# Editing an antibody against an ASCH domain-containing protein

Target, an ASCH domain-containing protein from the Parcubacteria group: MNTHTLHLNSSPFNKILDGLKTIESRLNDEKRRGFSVGDQLIFINRENGAEIQSTIIALHHFPSFTNLFFNLPNEKFGGESFEVLLQEINQFYSSEDEKCWGVVGIEFKINSHSI

Starting antibody Fv, numbered sequentially along each chain: VH: QVQLQESGPGLVAPSQSLSITCTVSGFSFTSYNYNWVRQPPGKGLEWLGMIFYYGYLYYNSALKSRLSISKDNSKSQVFLKMNSLHTDDTARYYCARLELPERFYWGQGTTVTVSS VL: DIVLTQSPASLSASVGETVTITCRASGNTLNLIAWYQQKQGKSPQLLVYYADNLEDGVPSRFSGSGSGTQYSLKINSLQPDDFGSYYCQHLSYIMTFGGGTKLEIK

In silico complex, binder last:
Amino acid sequence: MNTHTLHLNSSPFNKILDGLKTIESRLNDEKRRGFSVGDQLIFINRENGAEIQSTIIALHHFPSFTNLFFNLPNEKFGGESFEVLLQEINQFYSSEDEKCWGVVGIEFKINSHSI
Amino acid sequence: QVQLQESGPGLVAPSQSLSITCTVSGFSFTSYNYNWVRQPPGKGLEWLGMIFYYGYLYYNSALKSRLSISKDNSKSQVFLKMNSLHTDDTARYYCARLELPERFYWGQGTTVTVSS
Amino acid sequence: DIVLTQSPASLSASVGETVTITCRASGNTLNLIAWYQQKQGKSPQLLVYYADNLEDGVPSRFSGSGSGTQYSLKINSLQPDDFGSYYCQHLSYIMTFGGGTKLEIK
């Protein structure tokens, strides 16, 4: 069992805190390829340093963010529509990056009795 | 090989209801999204709706009040029901499996004629 | 729902000609546009996806282009097998088709 950290802007961080978001989407790069179901996942708010402790419960692999957002329930990403999720993620990643690495939906459960 | 086979009534009277069954064979049923598309004779394709593997439903907005899509995982079947039929509902009805947004795997389609 | 307007609705051309079919969307489709070919009595076949990606096994004389609300399918050097109907499609949870373009031999 390993512990991983991911940094988030306040908006996605608050959606996790509020229980609206249970899947985080990323390139399946070298760091994410080290993730395993059962590992601890700590989210850190980039703006204020607040933390959320969680456990990885599933890893959903797809060739692209389009495929990821199409095939998983949109509410698990924080309630935005498929088109909005794509517009937002395309601001951070190029199609070349997607082709190079693929993508992963990291599904997690917030630790209910952790610190 | 995945195969999709539509089975419908052939001929239906106006004001009645249409029921079509899509039977999926050859591999896993429960992991995919399924679509219904129709094509009136000599006309274009019209998407009717989609059922996701997790049960969410999306319908063509213009037809939503008359449409019902459901599935039975134990029988590997997807169902289309359309109420209050008009002669304009005469078309070839296709079932299609969707795994990726760009890839429809089409059935052969079944023709339904709405006529007295 | 996104409305797709295809033009022309019908087109006559000779073998060896080059044709272009257009698809206008009522809103930004984020390049989530596919093109299909349909032969008489057959199911539609995918040609192009995500606006400009050619499906494996489709001849290179087919090409897609466009962005935002304007998209095109170009067919270079028409072959006898290319005559039929063509449709654009928006790839979303509410999927919509263009009205179609019937390509006929002149």

All structures and binding outcomes here are computed, not measured.

## Step 1

Problem: Heavy-chain L98 packs against target F70, and heavy-chain P101 grazes target N67. What would you expect L98W with P101L to do to binding?

Solution: Probably weaken it greatly. No reliable pose emerges. Tryptophan may crowd F70, but the edits are not separated.

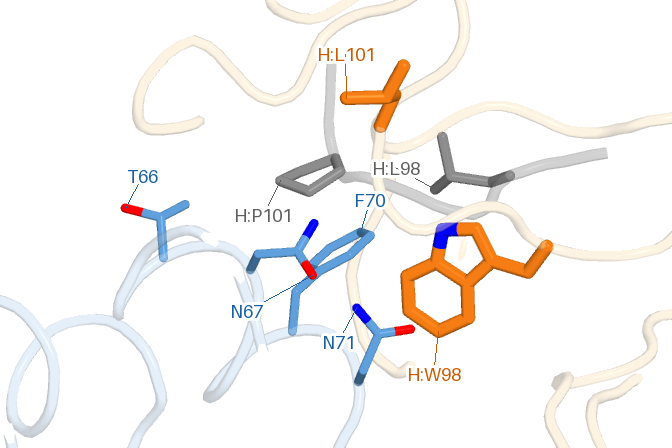
Heavy-chain L98W and P101L near target N67 and F70, with old side chains gray, new ones orange and target residues blue. Each close-up shows one of several predicted models, with close polar atoms joined by dashes; only those that persist from model to model count as bonds in the text.

## Step 2

Problem: Light-chain L30 packs against target E83, L86 and Q87. Light-chain Y93 contacts target F70 and F82 and hydrogen-bonds to N74 and the F69 and F70 backbone. Does L30F with Y93F gain or lose affinity?

Solution: Predicted affinity falls sharply, and the pose is uncertain. Losing tyrosine's hydroxyl could cost hydrogen bonds, though extra bulk at 30 may also matter.

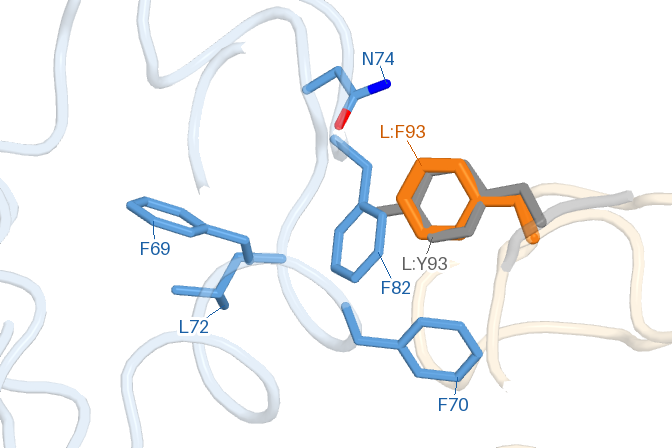
Light-chain Y93F near target F69, F70 and N74.

## Step 3

Problem: Heavy-chain L100 rests against target N67. Is L100V expected to keep, gain or lose binding?

Solution: Likely to lose binding. The model cannot place the variant confidently; valine may be too short to reach N67.

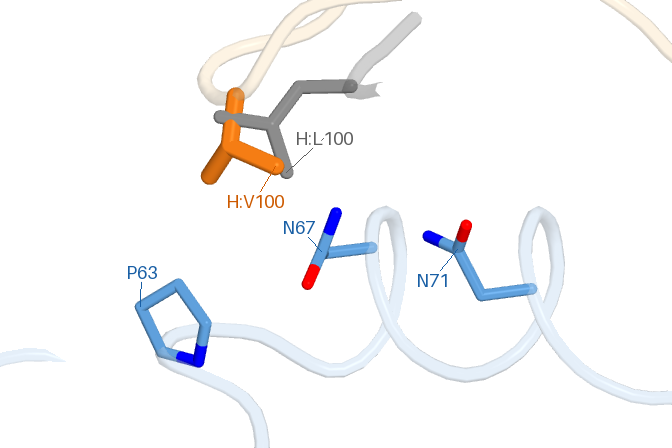
Heavy-chain L100V near target P63, N67 and N71.

## Step 4

Problem: Light-chain S92 hydrogen-bonds to target E83. What should S92A do to binding?

Solution: Probably weaken it greatly, with no dependable pose. Alanine lacks the hydroxyl, suggesting that the bond to E83 matters.

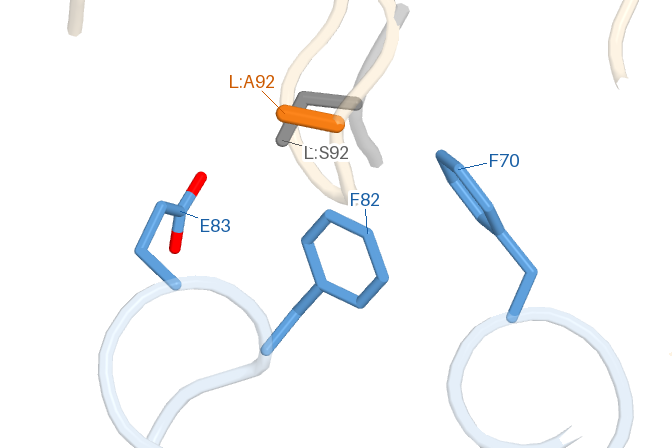
Light-chain S92A near target F82 and E83.

## Step 5

Problem: Heavy-chain Y56 packs against and hydrogen-bonds to target E75. Does Y56W gain or lose affinity?

Solution: It is predicted to lose a great deal. The pose is unresolved, but a large, rigid indole may fit poorly here.

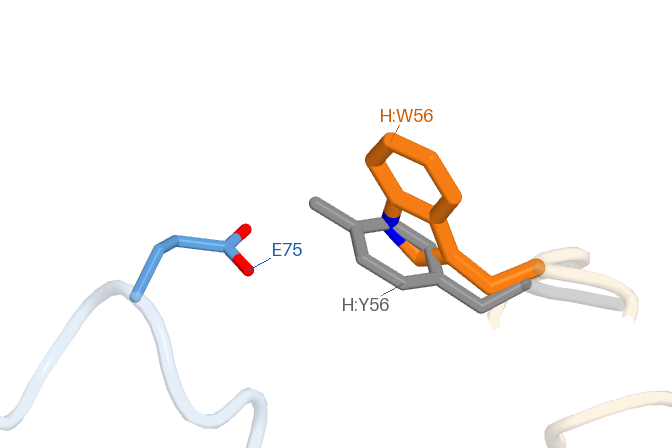
Heavy-chain Y56W near target E75, overlaid on the earlier pose.

## Step 6

Problem: Heavy-chain Y56 meets target E75, while light-chain Y93 meets target F69, F70, N74 and F82. Is Y56R with Y93R expected to keep, gain or lose binding?

Solution: Likely to gain binding, and this becomes the current lead. Heavy-chain R56 forms a salt bridge with E75. Light-chain R93 packs against F70 and hydrogen-bonds to the backbone of F69, F70 and L72. Positive charge plausibly suits both the carboxylate and the backbone carbonyls, though neither edit is tested alone.

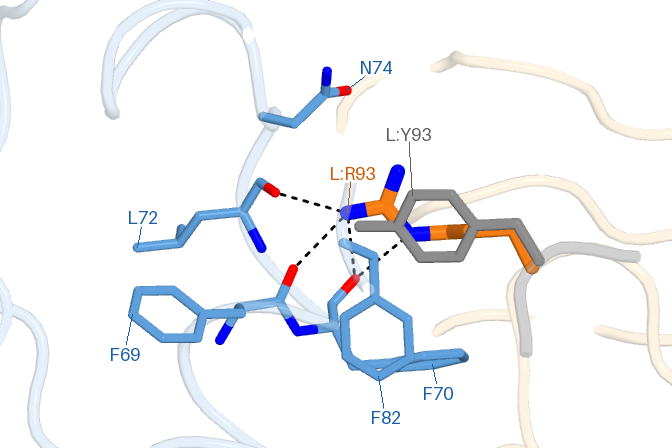
Light-chain Y93R near target F69, F70 and L72.

## Step 7

Problem: Heavy-chain Y53 brushes target N71 and L72, and heavy-chain Y54 lies against the target's L72–P73 loop. What might Y53L with Y54I do to binding?

Solution: Probably weaken it severely. No trustworthy pose is found. Branched aliphatic side chains may fit this surface poorly at either position.

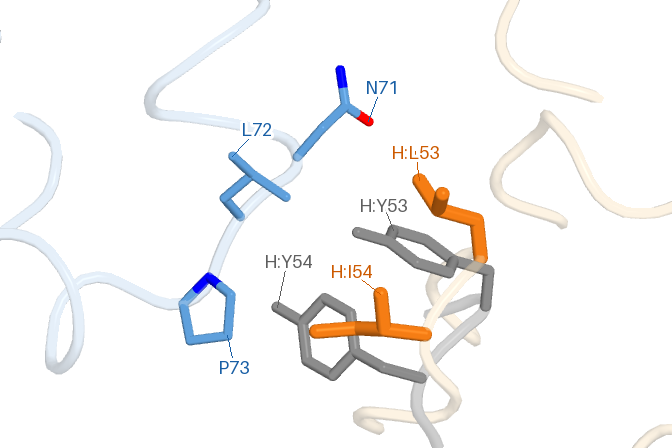
Heavy-chain Y53L and Y54I near target N71, L72 and P73.

## Step 8

Problem: Heavy-chain M50 packs against target F70, and light-chain L91 grazes target F82. Does M50L with L91I gain or lose affinity?

Solution: Neither; predicted affinity is roughly conserved, and the current lead stays. Heavy-chain L50 only brushes F70, and light-chain I91 still grazes F82. These similar hydrophobic replacements seem tolerable.

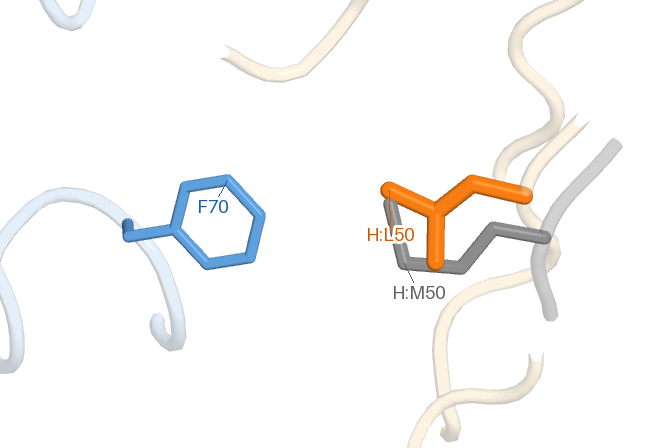
Heavy-chain M50L near target F70.

## Step 9

Problem: Heavy-chain Y54 covers target L72 and P73, while light-chain L30 contacts target E83 and Q87. Is Y54R with L30I expected to keep, gain or lose binding?

Solution: Likely to lose much of it, with no convincing pose. Positive charge near heavy-chain R56 or altered branching at 30 could be responsible.

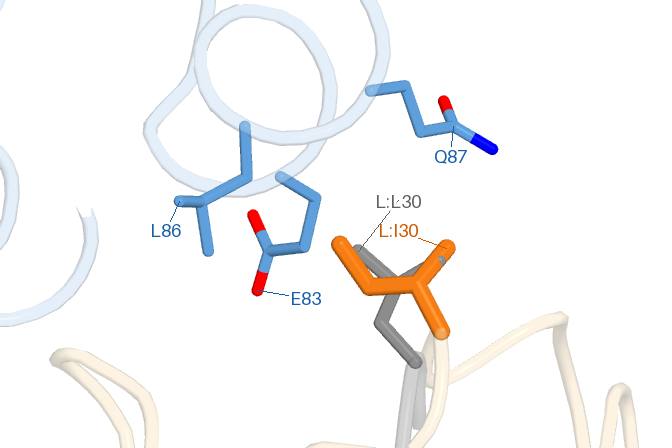
Light-chain L30I near target E83, L86 and Q87.

## Step 10

Problem: Light-chain I33 makes no lasting target contact. What would you expect from I33L?

Solution: Probably little change in binding, so the current lead stays. Leucine also makes no steady contact, which likely explains the result.

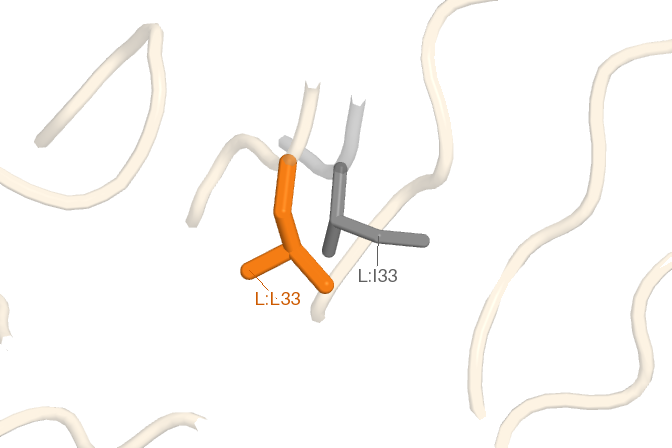
Light-chain I33L, with no target residue close enough to draw.

## Step 11

Problem: Heavy-chain L98 contacts target F70, and light-chain L32 packs against target F82 and L86. Does L98M with L32W gain or lose affinity?

Solution: The predicted loss is large, and the pose doubtful. Tryptophan may overfill the space beside F82, although methionine could contribute.

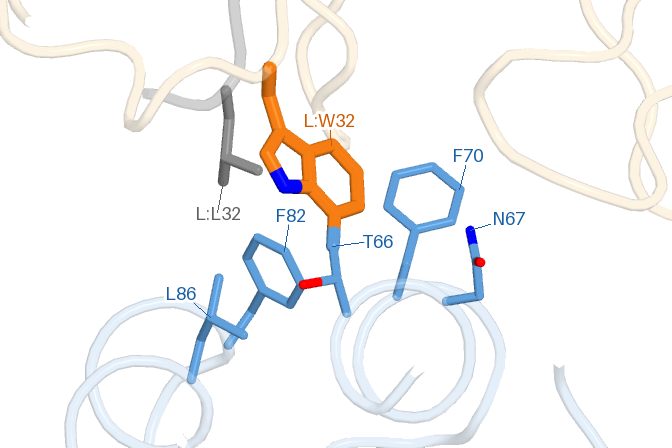
Light-chain L32W near target F70, F82 and L86.

## Step 12

Problem: Heavy-chain F52 packs against target F70 and N71, and heavy-chain E102 skims target N67. Is F52N with E102D expected to keep, gain or lose binding?

Solution: Likely to lose heavily. No firm pose results. Removing the aromatic cover over F70 is a plausible but unisolated cause.

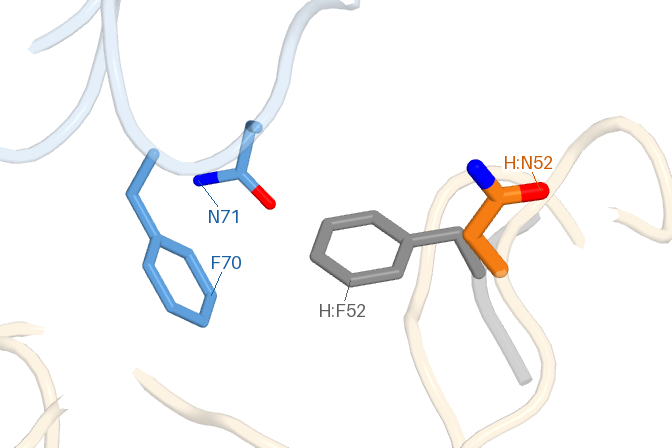
Heavy-chain F52N near target F70 and N71, overlaid on the earlier pose.

## Step 13

Problem: Light-chain S92 bonds to target E83, and light-chain R93 to the target backbone at F69, F70 and L72. What should S92L with R93N do to binding?

Solution: Probably weaken it greatly, leaving the pose uncertain. Leucine's side chain cannot hydrogen-bond, and asparagine may fall short of the backbone.

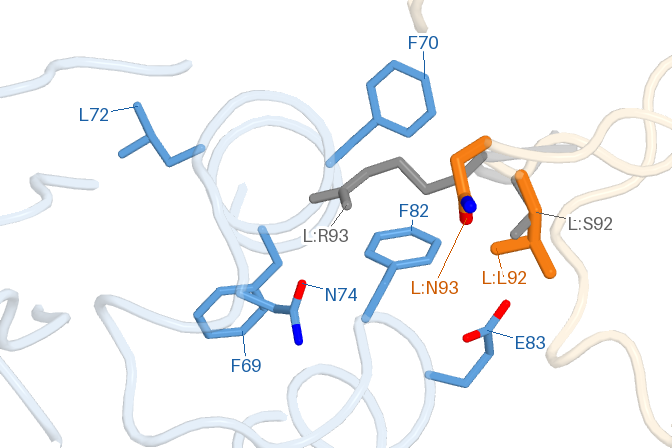
Light-chain S92L and R93N near target F69, F70, L72 and E83, overlaid on the earlier pose.

## Step 14

Problem: Heavy-chain Y54 rests on target L72 and P73. Light-chain R93 packs against target F70 and bonds to the nearby backbone. Does Y54D with R93K gain or lose affinity?

Solution: It gains predicted affinity and becomes the current lead. Light-chain K93 keeps those contacts and adds a hydrogen bond to target N74, while heavy-chain D54 only grazes P73. Heavy-chain R56 trades its salt bridge for packing on P73 and a bond to the target N71 backbone. Heavy-chain Y53 now packs against N71, and light-chain L32 leaves target F82. Lysine's compact charged tip may suit the clustered oxygens, but either edit could drive the gain.

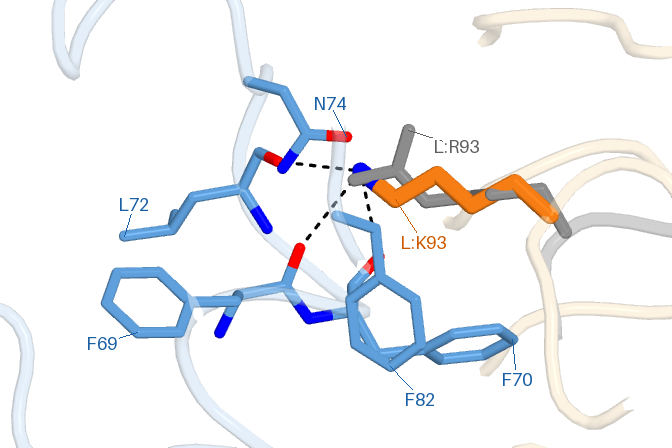
Light-chain R93K near target F69, F70, L72 and N74.

## Step 15

Problem: Heavy-chain P101 now packs against target T66 and F70. Is P101L expected to keep, gain or lose binding?

Solution: Likely to gain binding, giving a new current lead. L101 packs against target F70 and F82, and its backbone hydrogen-bonds to target N67. Leucine offers hydrophobic reach and a backbone NH that proline lacks, and both may help. Neighboring contacts shift too: light-chain L32 regains F82, while heavy-chain E99 loses a backbone bond to target N71. This casts suspicion on L98W in step 1, although the surrounding sequence has changed.

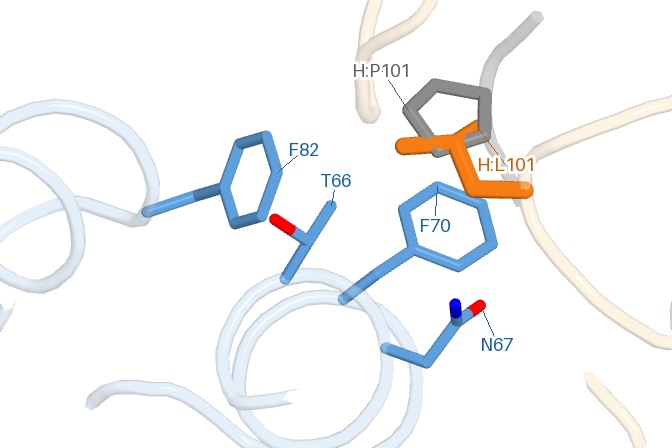
Heavy-chain P101L near target N67, F70 and F82.

## Step 16

Problem: Heavy-chain L101 contacts target N67, F70 and F82, and light-chain S92 bonds to target E83. What might L101P with S92G do to binding?

Solution: Probably weaken it. Proline makes no steady contact, and glycine only brushes F70 and F82. Light-chain K93 loses its backbone bonds to target F69 and L72. New contacts, including heavy-chain E102 with N67, apparently do not compensate.

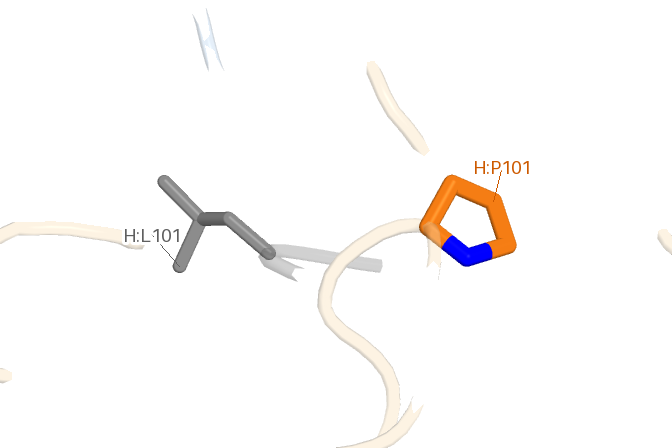
Heavy-chain L101P, with the old binder overlaid on the new pose and no target residue close enough to draw.

## Step 17

Problem: Heavy-chain L98 packs against target F70, and light-chain L91 grazes target F82. Does L98R with L91M gain or lose affinity?

Solution: Predicted affinity drops steeply. Both new residues keep those contacts, but heavy-chain L101 and light-chain K93 lose their packing on F82. The contacts hardly explain so large a drop; burying charge beside F70 may contribute.

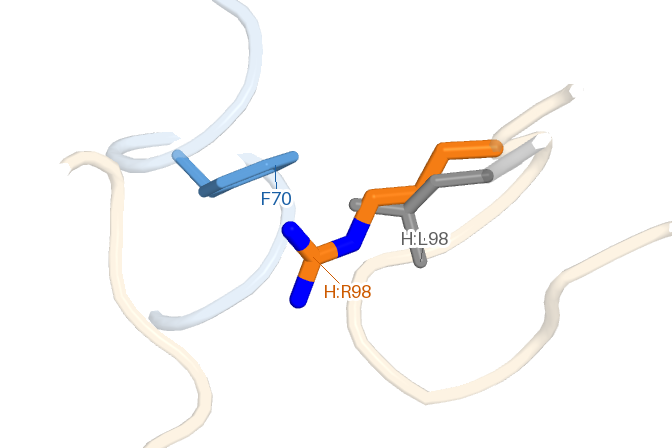
Heavy-chain L98R near target F70.

## The resulting design

The best design comes from step 15 and carries heavy-chain Y54D, Y56R and P101L with light-chain Y93K. It is predicted to bind far better than the start, with a confidently modelled interface.

Final sequence: VH: QVQLQESGPGLVAPSQSLSITCTVSGFSFTSYNYNWVRQPPGKGLEWLGMIFYDGRLYYNSALKSRLSISKDNSKSQVFLKMNSLHTDDTARYYCARLELLERFYWGQGTTVTVSS VL: DIVLTQSPASLSASVGETVTITCRASGNTLNLIAWYQQKQGKSPQLLVYYADNLEDGVPSRFSGSGSGTQYSLKINSLQPDDFGSYYCQHLSKIMTFGGGTKLEIK

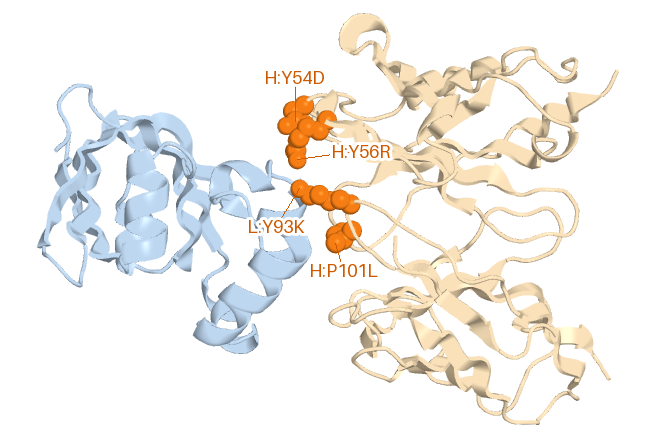
The final complex, with the target pale blue, the binder pale orange and side chains that differ from the start as orange spheres.

## What this target wants

The predictions favor hydrophobic packing around the target's helical F70 and F82. Heavy-chain M50, F52 and L98 and light-chain M95 meet F70, light-chain L32 meets F82, and heavy-chain L101 bridges both. Leucines at heavy-chain 100 and light-chain 30 cover the edges.

Around that core, they favor polar partners: lysine at light-chain 93 for target N74 and the nearby backbone, serine at light-chain 92 for target E83, and arginine at heavy-chain 56 near target N71–P73. Heavy-chain N33 and Y53 also bond to N71, and light-chain Y50 to target N67. Heavy-chain 54 accepts aspartate.

They disfavor losing the light-chain 92 hydroxyl, valine at heavy-chain 100, proline at heavy-chain 101 and tryptophan at heavy-chain 56. Replacing heavy-chain F52 or L98, or light-chain L30 or L32, also looks risky, though that evidence comes only from paired edits.